User: The target is a DUF2258 domain-containing protein from unclassified Candidatus Hadarchaeia, possibly just one domain: MDITEFIGRSVNAPKFLGTLERQGWFVSYTILLAEKHVEDPEGKRIVVAVVLLGDYLWNIQTIRFEEVVYGAERTRRKKLENPPPEIAEKILEEIKHAFERAKELPDHIKKRLEEFKAQTATEAGSF

The starting binder is a nanobody: DVQLQASGGGSVQAGGSLRLSCVASQNIDDFRAMGWYRQVPGSQRERVALILLDRIIYAGSVEGRFTISRDNAKNSIYLQMNNLKPEDSAVYYCRAFLGGEYWGQGTQVTVSS

Structure prediction before any mutation:
């Protein structure tokens, strides 16, 4: 499963985030962010999976992996372009499960999507 | 526990500028979000500007006039507010997200006509 299949798609945010939370993700319902810390099989690093939803369309805007990097003065998280395949597969299965449970949109999100599509079509047609 | 100290509020005439500062009690490198909210008495707090991951989000009413920035070395964020209008008058709050949500003390901004 490819991350690009989810990016841009709207979900029922409370259901989506709630499903991830039950799978062990830390979730913020205020900024619509979920994250999960996963050690690689050898325990040598911590991989963090991050999912972010937009607050207007409830669309999946970000799915990324990070690595915790310990420095002398500061601990940092930086993007991890190639996460261990085992971790990536497990994380994407959890995201897919949450997506499937939350793909039926509430009416107010459907309305916002219709308005957004109408505005975008009008702007493209004008120029 | 993260503690946030906001400062830089004050009174200015319309068209003026102010710069708000918010200093965190700890290293902010790992914070998922930091930003500014404002509240007029009798209303709920509204988001003004937020650094969320590597993105910046502004309220439509302030876009182009306000600029949020982050200085990790000083554990601080700033809000540069230009071309201030009377409707920008409010108590401004710094907010941060790291495993939980934290609020600073408010700083009053008053813009007179």

Where do they meet?

Reply: Mostly on target strands, where hydrophobic Phe26, Leu33, Val50 and Leu52 mix with charged Glu35, Arg64 and Arg77. Target loops add Thr30, Ile31 and Arg74. Nanobody numbering here is sequential. All structures and binding effects are computed, not measured.

User: What does Leu52 to Ile do in the binder's CDR2? The leucine rests against target Ile31 and Leu52.

Reply: Computed binding is about unchanged, so the parent sequence stays. Isoleucine keeps both contacts, and binder Leu53 gains target Val50. Either branching pattern seems to suit this hydrophobic spot.

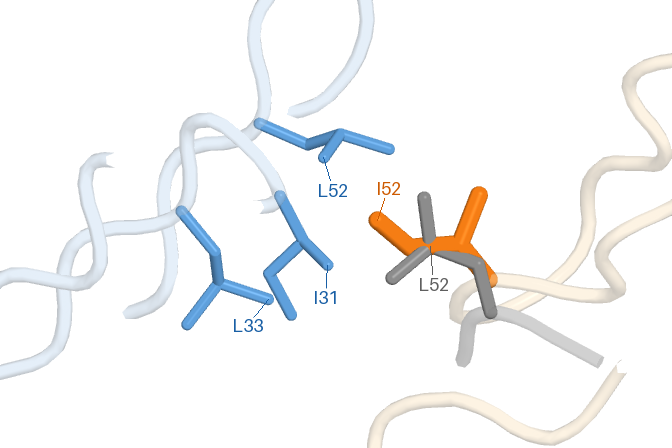
Leu52 to Ile near target Ile31, Leu33 and Leu52, with the old side chain gray, the new one orange and target residues blue. Each close-up shows one of several predicted models, with close polar atoms joined by dashes; the description keeps to bonds found in a majority of the models.

User: And Phe97 to Met in CDR3, where the ring lies against target Ile31?

Reply: Predicted affinity decreases, and Phe97 stays. Methionine reaches target Thr30 as well as Ile31, but a flexible chain may fit less firmly than a flat ring.

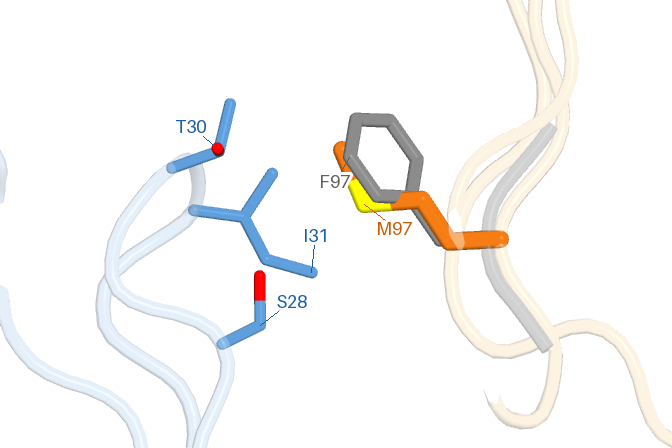
Phe97 to Met beside target Ser28, Thr30 and Ile31.

User: CDR2's Leu50 only grazes target Ile31. What about Leu50 to Pro?

Reply: The calculation disfavors it, so it is dropped. Proline makes no lasting target contact, and binder Leu52 loses Ile31, although Leu53 gains target Val50. Proline's constrained backbone may distort the start of CDR2.

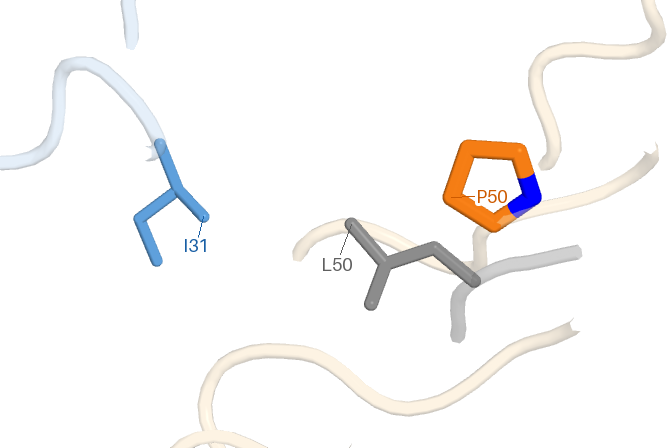
Leu50 to Pro beside target Ile31.

User: CDR1's Arg32 forms salt bridges with target Glu35 and Glu66, touches Leu33 and Arg77, and lies near Arg64. How does Arg32 to Ser fare?

Reply: It is predicted to stabilize the complex, and becomes the parent sequence. Serine hydrogen-bonds to target Glu35 and Arg77. Binder Asn27 now bonds to the backbone of target Thr75, and the backbone of binder Asp30 to Arg77. Removing a bulky positive charge beside two target arginines probably outweighs the lost salt bridges.

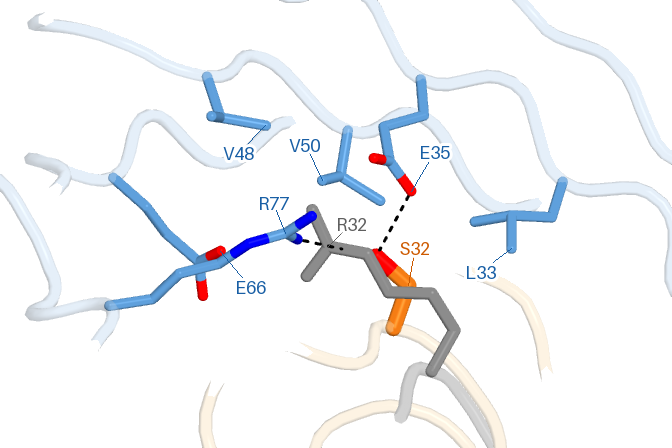
Arg32 to Ser among target Leu33, Glu35, Glu66 and Arg77.

User: In this parent sequence, CDR3's Arg95 hydrogen-bonds to target Ser28 and Thr30 and touches Ile31. What happens with Arg95 to Gly?

Reply: The calculation is roughly indifferent, and Arg95 remains. Glycine has no stable target contact. Binder Leu50 and Leu52 also lose target Ile31, but framework Tyr37 and Arg47 engage it, which may compensate.

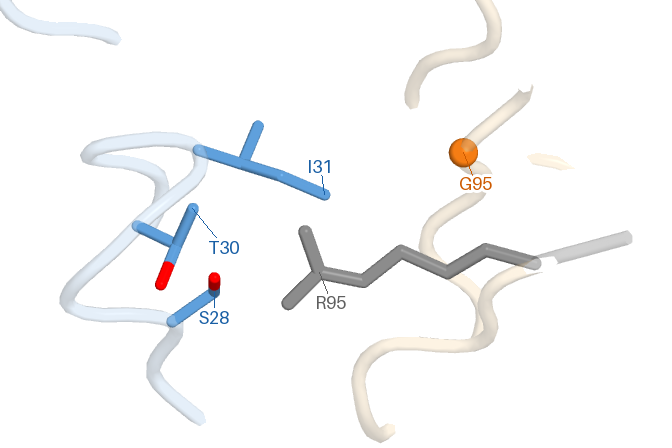
Arg95 to Gly near target Ser28, Thr30 and Ile31.

User: Binder Phe97 now sits against target Phe26, Val27, Ser28, Leu33 and Glu35. What about Phe97 to Tyr?

Reply: Computed binding goes down sharply, so the edit is discarded. No reliable binding arrangement emerges, leaving the cause uncertain. The added hydroxyl may lack room or a hydrogen-bond partner.

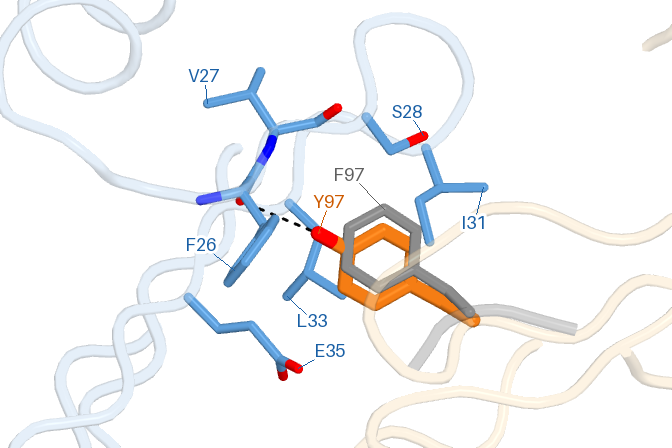
Phe97 to Tyr near target Phe26, Val27, Ser28, Leu33 and Glu35.

User: And Phe97 to Ser, in that same patch?

Reply: This variant is far inferior by the score, and Phe97 stays. Serine merely brushes target Ile31, while binder Leu52 loses Ile31 and Leu53 loses target Arg64. It is probably too small and polar to replace the ring.

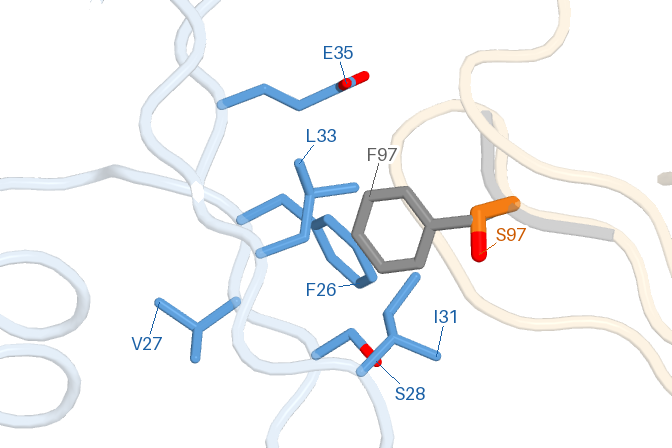
Phe97 to Ser near target Phe26, Ile31, Leu33 and Glu35.

User: CDR2's Arg55 lies along target Gln61 and hydrogen-bonds to it. What does Arg55 to Thr do?

Reply: It is predicted to destabilize the complex severely and is not kept. Threonine holds no persistent target contact, likely because it lacks arginine's reach.

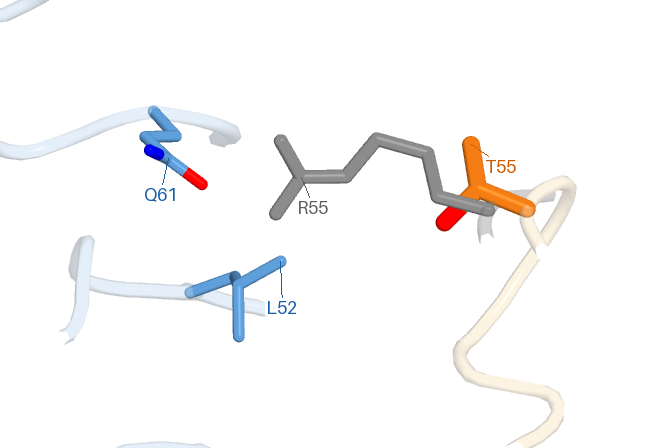
Arg55 to Thr near target Leu52 and Gln61.

User: What about Glu101 to Arg in CDR3? The glutamate hydrogen-bonds to target Ser28.

Reply: Predicted affinity decreases steeply, so Glu101 remains. The model finds no convincing placement for the binder. Plausibly, swapping a hydrogen-bond acceptor for a longer, positive donor breaks the link to Ser28.

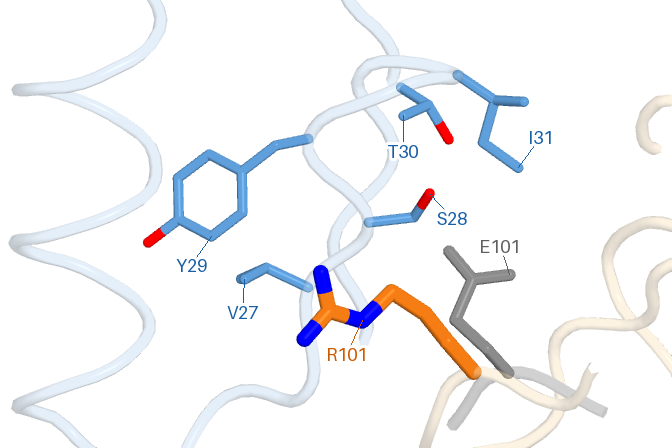
Glu101 to Arg near target Ser28, Tyr29 and Thr30.

User: CDR3's Leu98 makes only glancing contact with target Glu35, His37 and Arg77. How about Leu98 to Phe?

Reply: Computed binding hardly moves, and the parent sequence stands. The ring settles against target His37, apparently with little net benefit.

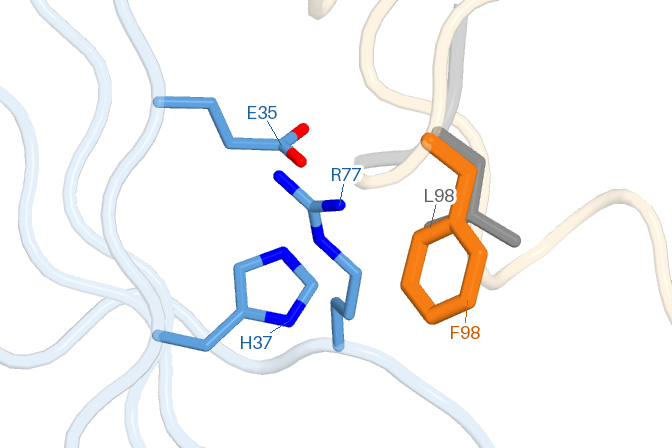
Leu98 to Phe near target Glu35, His37 and Arg77.

User: And Leu53 to Met in CDR2, where leucine nestles against target Val50 and Arg64?

Reply: The calculation strongly disfavors it, so Leu53 stays. Methionine keeps both partners, and binder Asp29 gains target Arg76, so the contacts don't explain the drop. Leucine's branched shape may simply fit better.

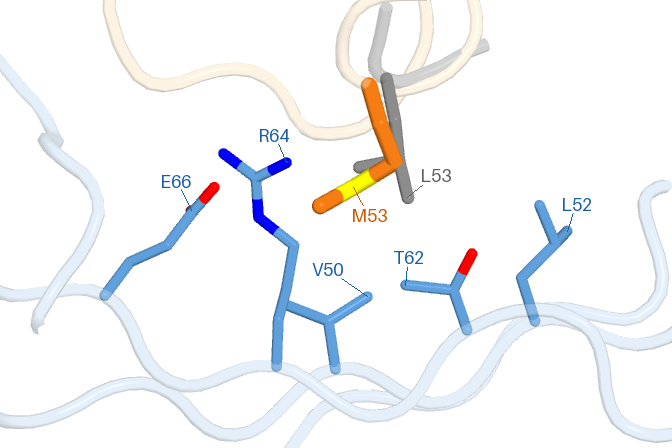
Leu53 to Met near target Val50, Leu52 and Arg64.

User: CDR3's Gly100 just skims target Phe26. What comes of Gly100 to Met?

Reply: Computed binding goes down a long way, and the glycine is retained. Methionine adds no real contact with Phe26, and binder Leu53 loses target Arg64, despite small gains in CDR1. The loop may need a backbone shape that glycine adopts most easily.

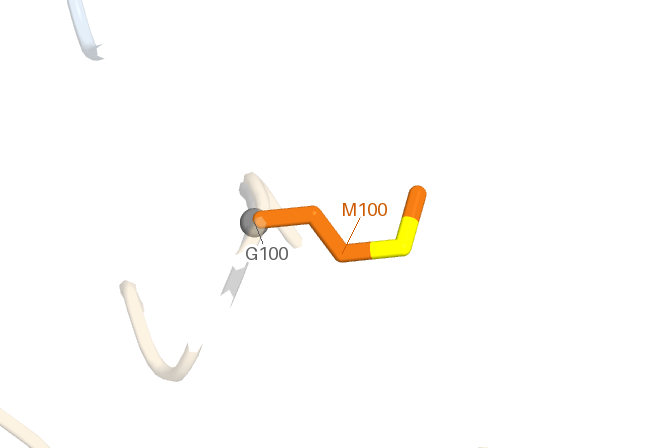
Gly100 to Met, with no target residue close enough to be drawn.

User: CDR1's Asp30 has salt bridges to target Arg45 and Arg77, plus a backbone hydrogen bond to Arg77. What about Asp30 to Val?

Reply: Predicted affinity increases, and Val30 joins Ser32 in the parent sequence. Valine keeps the backbone bond and fits against target Thr75, Arg76 and Arg77, while binder Asn27 also presses on Thr75. Arginines have long nonpolar stems, and close contact along this stretch may be worth more than salt bridges that compete with water.

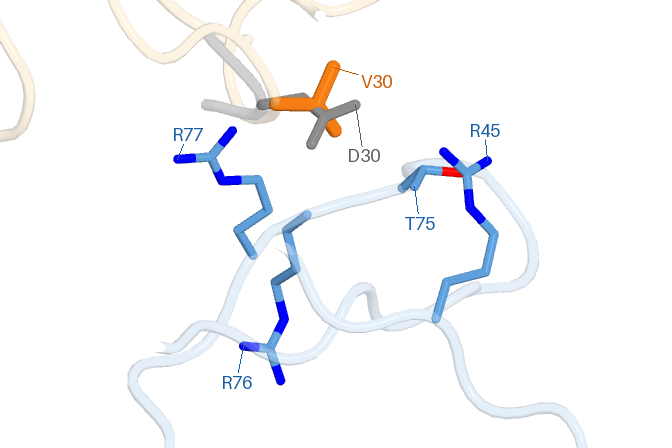
Asp30 to Val near target Arg45, Thr75, Arg76 and Arg77.

User: CDR1's Ala33 lightly touches target Ile31 and Leu33. What does Ala33 to Gly do?

Reply: It is inferior by the score, so Ala33 stays. Glycine has no firm target contact. Binder Arg95 loses target Ser28 and Ile31, and Phe97 trades target Val27 for Ile31. The alanine's methyl may help position these CDR3 side chains.

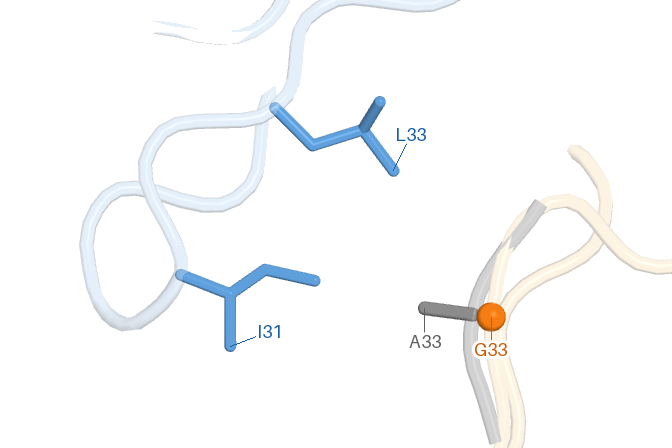
Ala33 to Gly near target Ile31 and Leu33.

User: What about binder Phe97 to Gln? The ring still meets target Phe26, Val27, Ser28, Leu33 and Glu35.

Reply: That is predicted to destabilize the complex greatly and is set aside. Glutamine leaves the patch for target Ile31, and binder Arg95 loses its bond to target Thr30. Taken with methionine, tyrosine and serine, this suggests the position needs a wholly nonpolar ring.

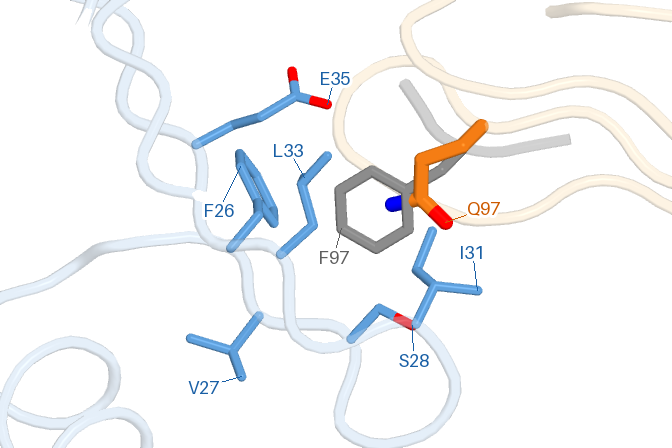
Phe97 to Gln near target Phe26, Ile31, Leu33 and Glu35.

User: CDR3's Gly99 hydrogen-bonds through its backbone to target Glu35. How does Gly99 to Lys fare?

Reply: The calculation favors it, and Lys99 enters the parent sequence. The backbone bond survives, and the side chain lies against target Phe26 and His37, though binder Asn27 eases away from target Thr75. Lysine's slender chain likely covers aromatic surface that glycine leaves bare.

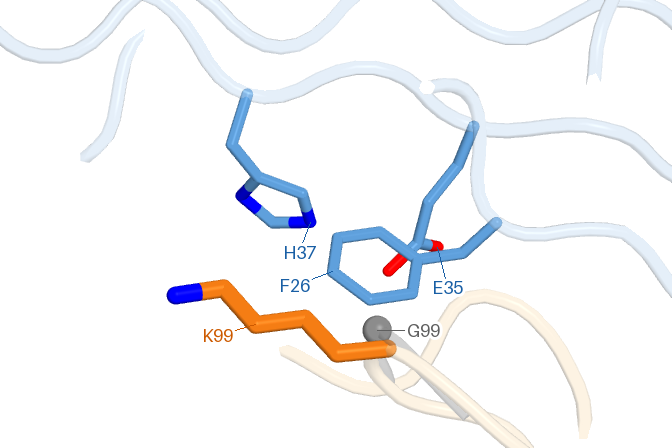
Gly99 to Lys near target Phe26, Glu35 and His37.

User: And Lys99 to Trp, with that lysine lying against target Phe26 and His37?

Reply: Predicted affinity decreases drastically, so Lys99 remains. Tryptophan keeps those contacts and the backbone bond, and adds side-chain contact with target Glu35 and Val48. The contacts alone don't account for the result, but its rigid bulk or the lost charge might.

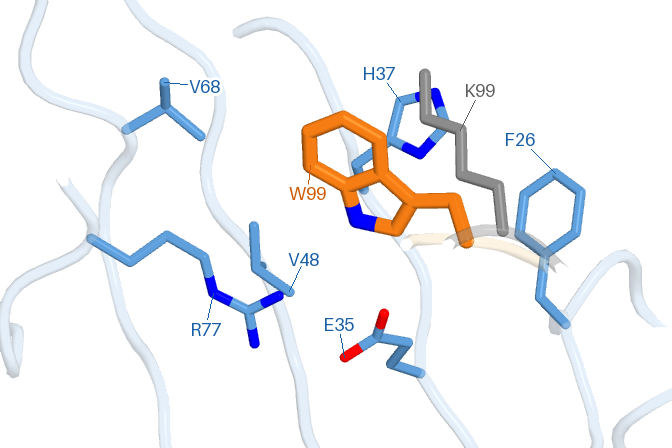
Lys99 to Trp near target Phe26, Glu35, His37 and Val48.

User: Which design is best overall?

Reply: The one combining Arg32 to Ser, Asp30 to Val and Gly99 to Lys. It is far superior to the start by the score, and its interface is predicted with confidence.

Its sequence is: DVQLQASGGGSVQAGGSLRLSCVASQNIDVFSAMGWYRQVPGSQRERVALILLDRIIYAGSVEGRFTISRDNAKNSIYLQMNNLKPEDSAVYYCRAFLKGEYWGQGTQVTVSS

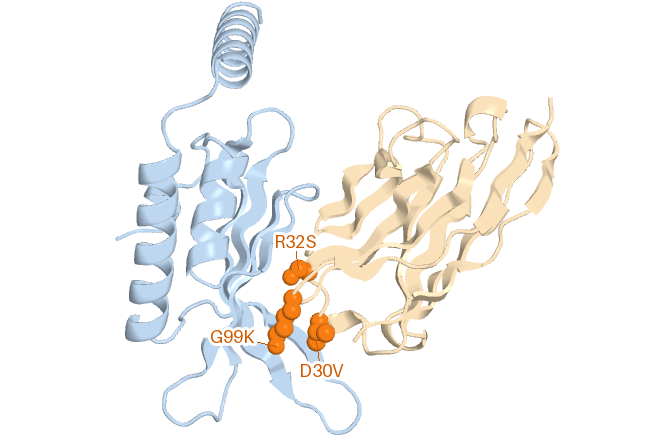
The whole final complex, with the target pale blue, the binder pale orange and the side chains that differ from the start as orange spheres.

User: So what does this target want from a binder?

Reply: In CDR3, the predictions favor Phe97's nonpolar ring on the patch around target Phe26 and Leu33, a slender lysine at 99 against target Phe26 and His37, glycine at 100, and Glu101 bonding to target Ser28.

In CDR1, they favor a small polar serine at 32 between target Glu35 and Arg77, a compact hydrophobic valine at 30 along target Thr75 and Arg76, and alanine at 33.

In CDR2, they favor leucines at 50 and 53 against target Ile31 and Val50 respectively, leucine or isoleucine at 52, and a long arginine at 55 reaching target Gln61. Binder positions 95 and 98 tolerate the edits tried.

The predictions argue against replacing Phe97, and against arginine at 32 or 101, proline at 50, methionine at 53 or 100, threonine at 55 and tryptophan at 99. Well-fitting side chains appear to matter more here than extra salt bridges or sheer bulk.